# Reshaping a minibinder against a Synechococcus pyridoxamine 5'-phosphate oxidase family protein

The surface this binder covers has two neighbouring parts. One is a helical stretch where isoleucines and a methionine lie beside two glutamates. The other is a set of strands and loops presenting leucine, phenylalanine, serine and aspartate. The target is a pyridoxamine 5'-phosphate oxidase family protein from an unclassified Synechococcus, and the binder has 73 residues.

Target sequence: MSAQEKLKALLEGQPVASLAVLDHGSPAVSLVPFVVQWDPLRFAIVISDLSSHTQALRADPRASLLIHEPPTPGDPRSNHALPRVMVSGKAQFLSRKEAQAQGFEALYRAKYEIAEMILGLADFHFCQITPTGGSFIQGFGQAFRLSGPNLDQLEHLGRS

Starting binder: NPPFILSAQLSDDPAERRRRLRLARKLLEHNGIDVEAVLAEAEGEAGAERRLARAFDEFLFDQFDIEPPADFR

The two are predicted to dock like this:
């Protein structure tokens, strides 16, 4: 598989992302389900008014996502070589009508069994994250800076 | 008056209420929660519905990193 194909498989295949936000100027991290759209690449998360990261993103839209493969149980080398992508982006809250029109609602319902319940609750909102840049670590000296509208222009960073 | 996710928003429509509570039960069971234990001390159908909704709200707080509201008890 090419690095582009591995990046796409990672972004589409993983069930959760680590979300970093600025909460009154301090970094805060949480775990969120997410979906992706392409052309251009956009992420959507569904987050509650009762979560501190929701209020943080309303006040400061800067966000980062970390998406990684899990370690392989019983293989300690896998703990040092987790394929992972880090994305910097900007948050924008969507109305339900906007999220539906963009196809995020359908993707979220397809990916998560809980979606039918939480999308029926008034406290949950779609938040789109539009990438501004990123990096992809494949492990073992394979590291890339990401650019382009789908983050699929890979610049190899490692040199010996 | 604070927003509870499921327990504060149950529909007055009995069919929709039953549908959402069945989904809540299914989601709890799929995630390893012993729903029979949750309902063991419920008083009547309304008591069972409240306990199920509360258990689902607690599960959802864990799933979405929600600090329970001060008046959630």
């Amino acid at each position: 598989m090419s690095a582009q194909e591995k990046l796409k498989a990672l972004l589409e295949g993983q069930p959760v992302a680590s979300l970093a936000v600025l909460d009154h100027g301090s970094p805060a991290v949480s775990l969120v389900p997410f979906v992706v759209q392409w052309d251009p690449l956009r992420f959507a998360i569904v987050i509650s008014d009762l979560s501190s990261h929701t209020q943080a993103l309303r006040a400061d839209p800067r966000a980062s996502l970390l998406i990684h493969e899990p370690p392989t149980p019983g293989d300690p080398r896998s703990n040092h070589a987790l394929p992972r992508v880090m994305v910097s982006g900007k948050a924008q809250f969507l109305s339900r009508k906007e999220a539906q029109a963009q196809g995020f609602e359908a993707l979220y319902r397809a990916k998560y069994e809980i979606a039918e319940m939480i999308l029926g609750l008034a406290d949950f909102h779609f938040c789109q994250i539009t990438p501004t840049g990123g990096s992809f670590i494949q492990g073992f000296g394979q590291a890339f800076r990401l650019s382009g509208p789908n983050l699929d222009q890979l610049e190899h960073l490692g040199r010996s | 008056n604070p927003p509870f996710i499921l327990s504060a928003q149950l529909s007055d429509d009995p069919a929709e209420r039953r549908r959402r509570l069945r989904l809540a039960r299914k989601l709890l069971e799929h995630n390893g929660i012993d729903v029979e234990a949750v309902l063991a001390e419920a008083e009547g159908e309304a008591g069972a519905e409240r306990r199920l909704a509360r258990a689902f709200d607690e599960f959802l707080f864990d799933q979405f990193d929600i600090e329970p509201p001060a008046d959630f008890r």

All structures and binding effects described here are predicted by computation, and none is measured in a laboratory. Each step makes one or two replacements in the running best, which begins as the starting binder. Replacements are always in the binder, and target residues are identified as such.

## Step 1: L27M

L27, in the binder's first helix, rests against target E113 and I114. The complex with the L27M variant is predicted to hold less tightly than the running best, so leucine stays. Methionine keeps both contacts, and binder F59 now reaches target I114. The contacts do not explain the loss, though branched leucine may fit better than a flexible chain.

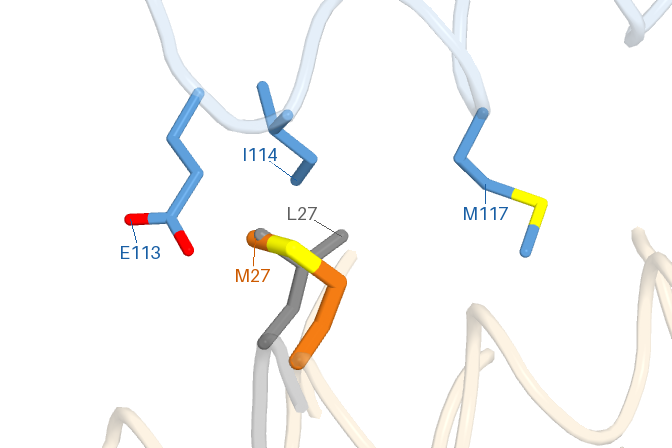
L27M beside target E113, I114 and M117, with the old side chain gray, the new one orange and target residues blue. In every panel, a dashed line is a polar contact in that particular model; the text goes by what most predictions agree on, which may be fewer bonds.

## Step 2: R20M and I66M

R20, in the first helix, only grazes target M117, G120 and L121, while I66, in the C-terminal loop, lies on target S48 and L50. Computationally, the variant binds comparably to the running best and is set aside. M20 settles on target M117, and M66 adds target F124 to isoleucine's contacts. Extra hydrophobic contact need not mean a predicted gain.

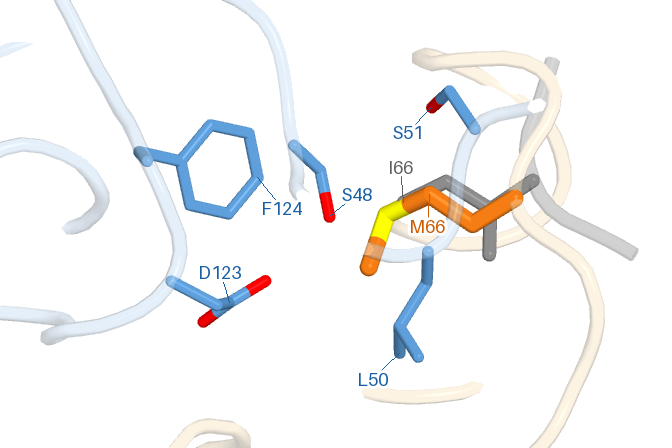
I66M with target S48, L50, S51, D123 and F124.

## Step 3: L23M and K26F

In the first helix, L23 sits on target E116 and M117, and K26 forms a salt bridge with target E113. Next to the running best, this variant is predicted to bind worse, and it is dropped. M23 keeps leucine's partners, but F26 can only lean on the glutamate. Losing the charge pair is a plausible cause, although methionine may contribute.

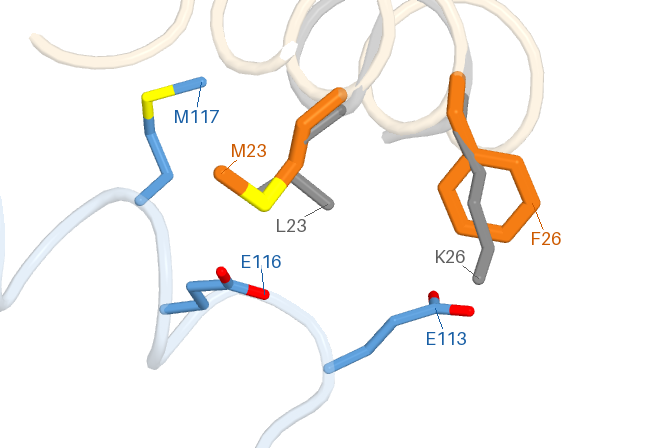
L23M and K26F with target E113, E116 and M117.

## Step 4: I5G

I5, in the N-terminal loop, makes only glancing contact with target D123. Judged against the running best, I5G improves predicted binding and is carried forward. The G5 backbone now hydrogen-bonds to target D123, as does binder Q9, and R20 settles on target M117. Removing a bulky, branched side chain probably lets the loop lie more comfortably against the target.

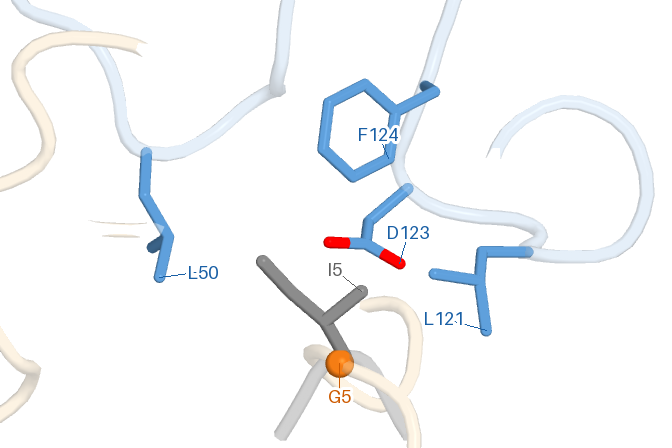
I5G with target L50, L121, D123 and F124.

## Step 5: R20E and F64Y

R20 lies on target M117 and hydrogen-bonds to its backbone. F64, in the third helix, nestles among target P33, I114, I118 and F124, with a backbone hydrogen bond to target S51. Carrying R20E and F64Y, the binder forms a weaker modelled interaction than the running best, which stands.

E20 hardly reaches target M117. Y64 gains a hydrogen bond to target Y108 but leaves I114, and binder D65 loses its bond to the target L31 backbone. Either a hydroxyl in a hydrophobic pocket or an added negative charge near an acidic helix could be responsible.

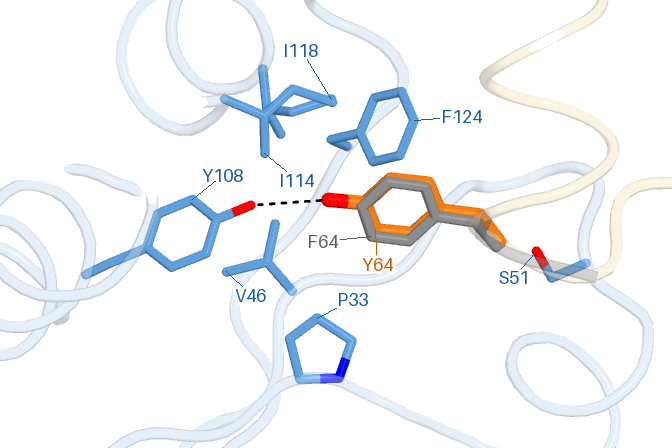
F64Y with target P33, V46, S51, Y108, I114, I118 and F124.

## Step 6: L6E and P69A

L6, in the N-terminal loop, touches target M117, and P69, in the C-terminal loop, touches target L50. Relative to the running best, the pair is predicted to be very detrimental to binding and is discarded. Neither new residue keeps a steady contact, and G5 and Q9 lose their hydrogen bonds to the target. Both loops apparently lose a hydrophobic foothold, but their shares cannot be separated.

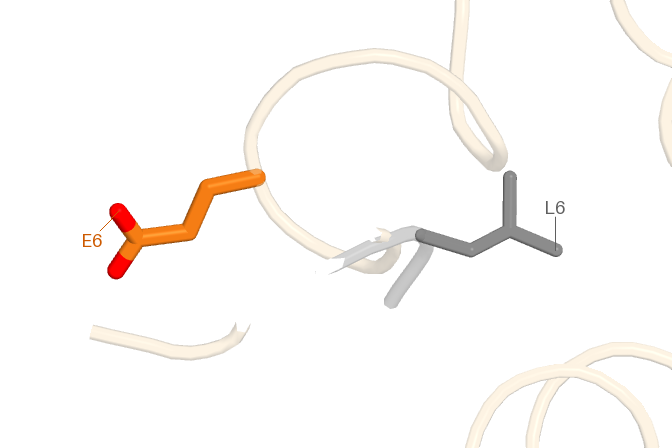
L6E, with the old binder laid onto the new pose and no target residue close enough to draw.

## Step 7: L27M and D65P

L27 lies on target E113 and I114, and loop residue D65 hydrogen-bonds to the target L31 backbone. The variant complex is predicted to be far less tight than the running best, so neither replacement is kept. M27 adds contact with target M117. P65 touches target S30, and its backbone bonds to target S51, while F64 loses its own bond there. L27M is already unfavorable alone, and proline's rigid ring may add strain just after the third helix.

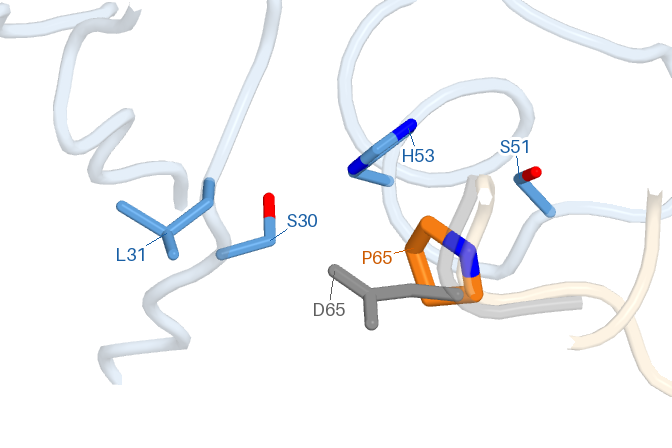
D65P with target S30, L31, S51 and H53.

## Step 8: F61Y

F61, in the third helix, just brushes target L50. In the computation, the F61Y binder performs comparably to the running best, and phenylalanine remains. Tyrosine lies more fully on target L50 and binder P2 reaches target A122, but R20 loses its packing against target M117. These small shifts may cancel.

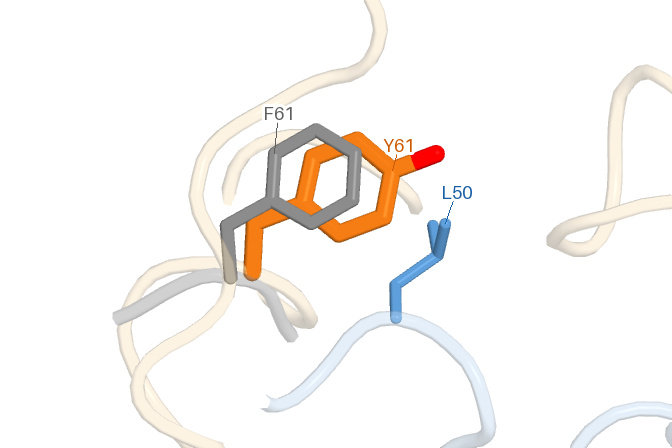
F61Y with target L50.

## Step 9: F56T

F56, in the third helix, covers target I114 and M117. Next to the running best, the F56T variant is expected to bind about equally well, and it is not adopted. Threonine retains only target M117, while binder L60 picks up target I114 and I118. A neighbour seems able to cover for the missing ring.

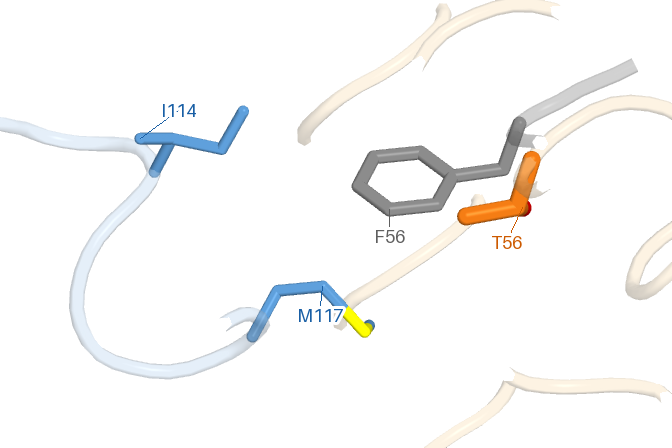
F56T with target I114 and M117.

## Step 10: A24M and L27E

In the first helix, A24 scarcely reaches target M117, and L27 rests on target E113 and I114. Judged against the running best, the pair greatly diminishes predicted binding and is dropped. M24 meets target M117, E27 keeps only target I114, and L6 and Q9 lose contacts. Glutamate is probably ill suited between an isoleucine and another glutamate, though M24 may also crowd the N-terminal loop.

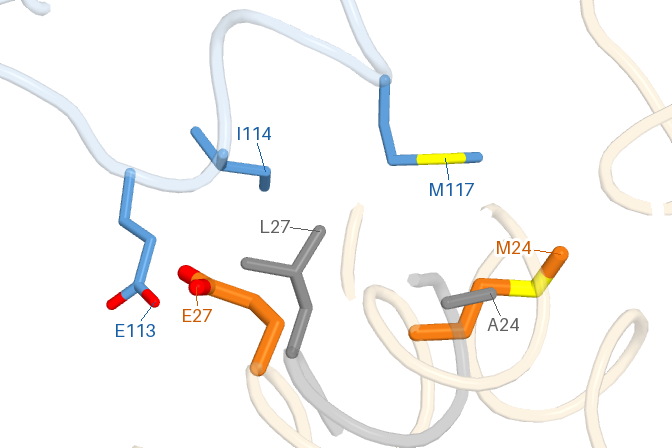
L27E and A24M with target E113, I114 and M117.

## Step 11: A24F and D65N

A24 sits at the fringe of target M117, and D65 bonds to the target L31 backbone. With A24F and D65N, the predicted interaction is far weaker than that of the running best, which is retained. The model cannot place this variant reliably, so there are no new contacts to interpret. Position 24 may lack room for bulk, but both enlargements come with a second replacement.

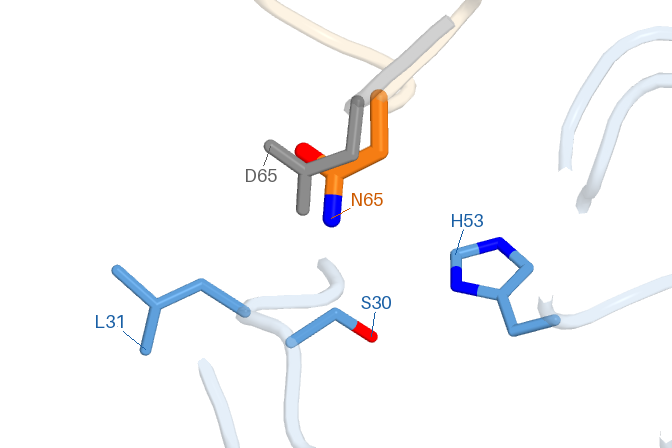
D65N with target S30, L31 and H53.

## Step 12: R19N and I66L

R19, in the first helix, forms a salt bridge with target E116, and I66 lies on target S48 and L50. The pair is likely about neutral for predicted binding relative to the running best, and it is left behind. N19 has no lasting contact. L66 adds target S51, while F64 and D65 lose their hydrogen bonds. The salt bridge appears dispensable, unless leucine offsets its loss.

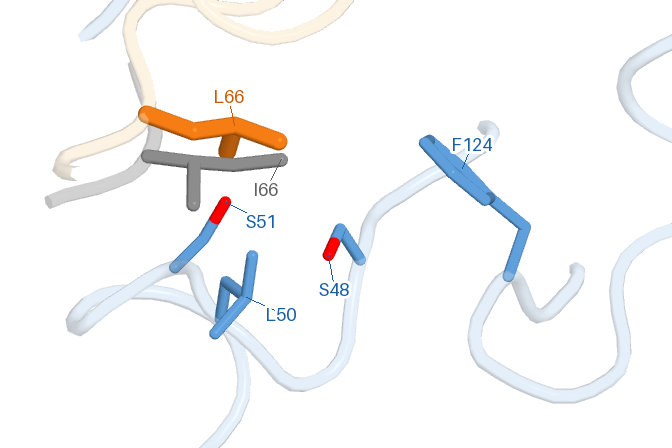
I66L with target S48, L50, S51 and F124.

## Step 13: F4Y and L6F

In the N-terminal loop, F4 lies across target D49, L50 and D123, and L6 touches target M117. The variant complex is predicted to hold more tightly and becomes the running best. Both residues keep the same partners. R20 gains a bond to the target E116 backbone, while F56 leaves target I114 and D65 loses its hydrogen bond. Phenylalanine may cover the methionine more fully, and tyrosine may suit a rim of aspartates, but neither effect is isolated.

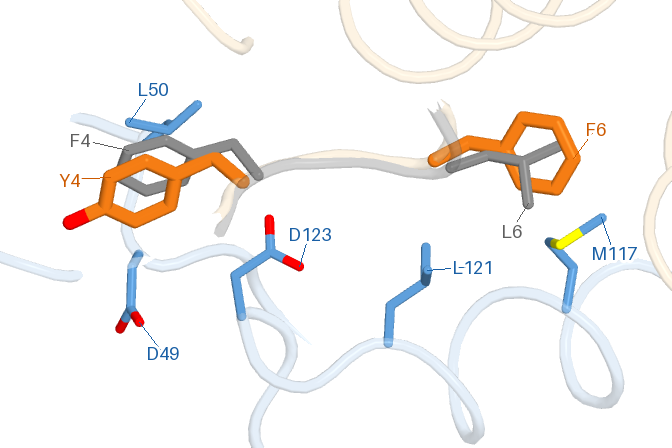
F4Y and L6F with target D49, L50, M117, L121 and D123.

## Step 14: G5S

The G5 backbone hydrogen-bonds to target D123. Computationally, the G5S binder is comparable to the running best, so glycine stays. Serine makes no steady contact, Y4 leaves target D49 and L60 leaves target F124. This suggests that the benefit in step 4 owes more to small size than to that particular hydrogen bond.

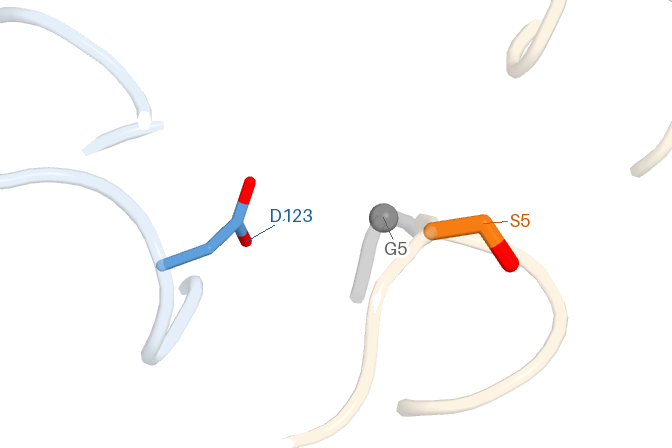
G5S with target D123.

## Step 15: I66D

I66 rests on target S48 and L50. Next to the running best, the I66D variant is predicted to bind much worse and is discarded. Aspartate hydrogen-bonds to target S51 but gives up both original contacts. One hydrogen bond probably cannot repay the cost of drawing a charge out of water beside a leucine.

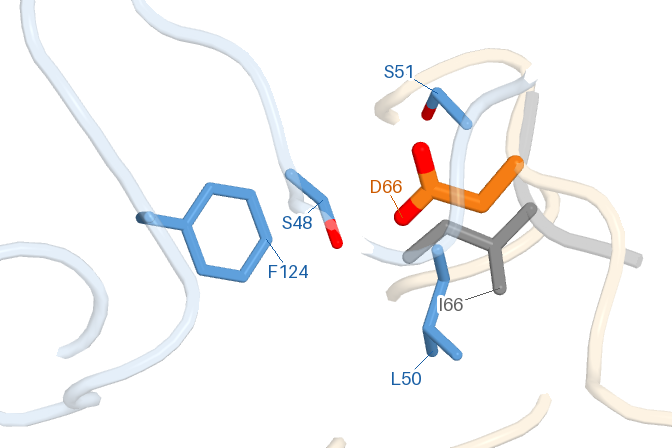
I66D with target S48, L50, S51 and F124.

## Step 16: F6Y and H30N

F6 covers target M117, and H30, in the first helix, both touches and hydrogen-bonds to target E113. Judged against the running best, the pair diminishes predicted binding and is not kept. Y6 stays on target M117, but N30 hardly reaches E113. G5 and Q9 lose their bonds to target D123, and binder E16 comes close to the like-charged target E116. Either the shorter asparagine or a shifted loop could explain the decline.

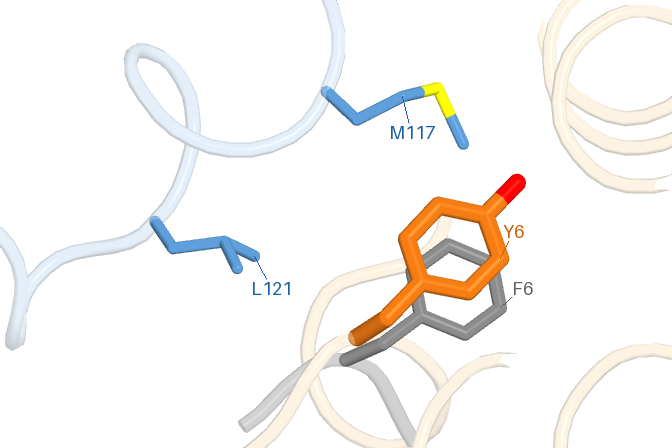
F6Y with target M117 and L121.

## Step 17: Y4W and I66A

Y4 touches target D49, L50 and D123, and I66 touches target S48 and L50. Carrying Y4W and I66A, the binder forms a stronger modelled interaction than the running best and takes its place.

W4 keeps target L50 and D123, and A66 keeps L50. Binder F61 now lies on that leucine too, and E67 forms a backbone-to-backbone hydrogen bond with it. Alanine may let the loop draw closer while tryptophan supplies a broader face, but the credit cannot be divided.

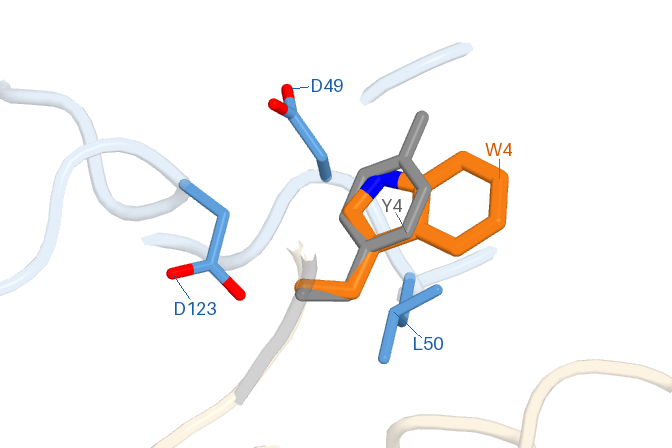
Y4W with target D49, L50 and D123.

## Step 18: L27M and L60K

L27 now touches target E113, I114 and M117, and L60, in the third helix, rests on target F124. Relative to the running best, the pair is predicted to be severely detrimental to binding and is dropped. No dependable pose emerges. Lysine would bring a charge to a hydrophobic patch, probably compounding the cost of L27M.

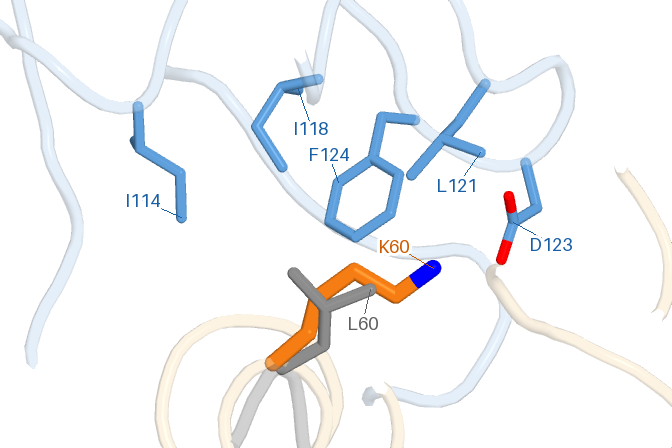
L60K, with the variant laid onto the earlier design's pose, beside target I114, I118, L121, D123 and F124.

## Step 19: F59W and F61Y

In the third helix, F59 skims target I114, and F61 lies on target L50. The variant complex is predicted to be less tight than the running best, which stands.

W59 settles on target I114, and Y61 adds target F124 and a hydrogen bond to D123. However, G5 and E67 lose their backbone bonds, and F64 leaves target P33. The larger rings may displace established contacts. F61Y alone is neutral in step 8, which points toward tryptophan, but that comparison uses an earlier design.

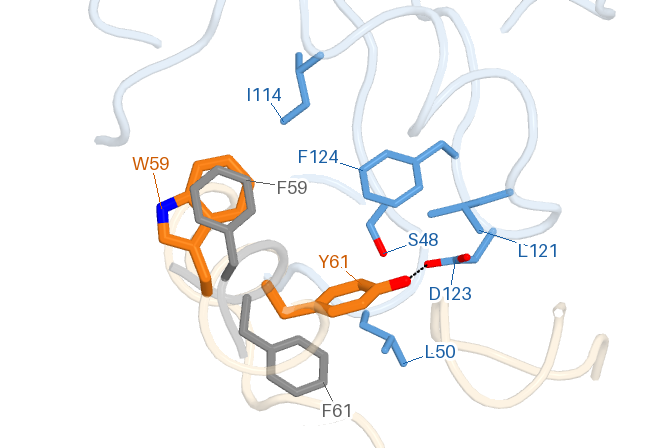
F61Y and F59W with target S48, L50, I114, L121, D123 and F124.

## The resulting binder

The overall best is the step 17 design, which differs from the start by F4W, I5G, L6F and I66A, all in loops. It is predicted to bind far better than the starting binder, and its interface is modelled with confidence.

Final binder: NPPWGFSAQLSDDPAERRRRLRLARKLLEHNGIDVEAVLAEAEGEAGAERRLARAFDEFLFDQFDAEPPADFR

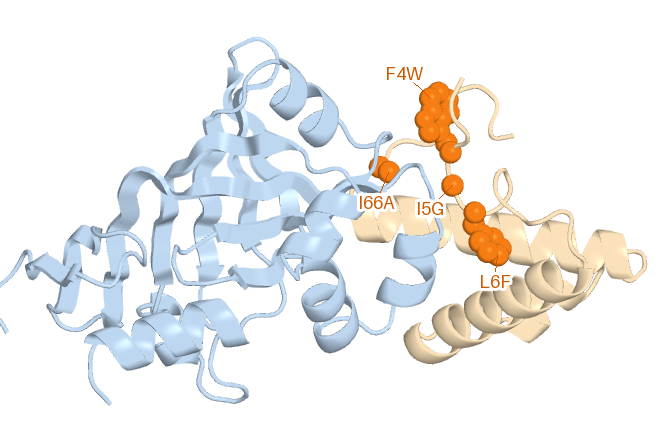
The whole final complex, with the target pale blue, the binder pale orange and side chains that differ from the start as orange spheres.

## What this target wants

The predictions favor hydrophobic coverage of two regions. Binder F6, L23, L27 and F56 gather around target M117, with leucine preferred to methionine at 27 and threonine tolerated at 56. Binder W4, F61, A66 and P69 surround target L50. Between these regions, L60 and F64 cover target F124, with F64 also reaching P33, V46 and I118.

In the loops, the favored combination is aromatic residues at 4 and 6, a small residue at 5 and a nonpolar one at 66, where alanine is enough. At the polar edges, the best design pairs Q9 with target A122 and D123, H30 with target E113, and R19 and R20 with the region around target E116, though R19 appears replaceable.

The clearest thing to avoid is aspartate at 66. Paired replacements also argue, less directly, against charges at 6, 27 and 60, bulk at 24, proline at 65 and the loss of K26 or H30. Throughout, the predictions favor close-fitting loops and uncharged side chains on the hydrophobic patches over simply adding contacts.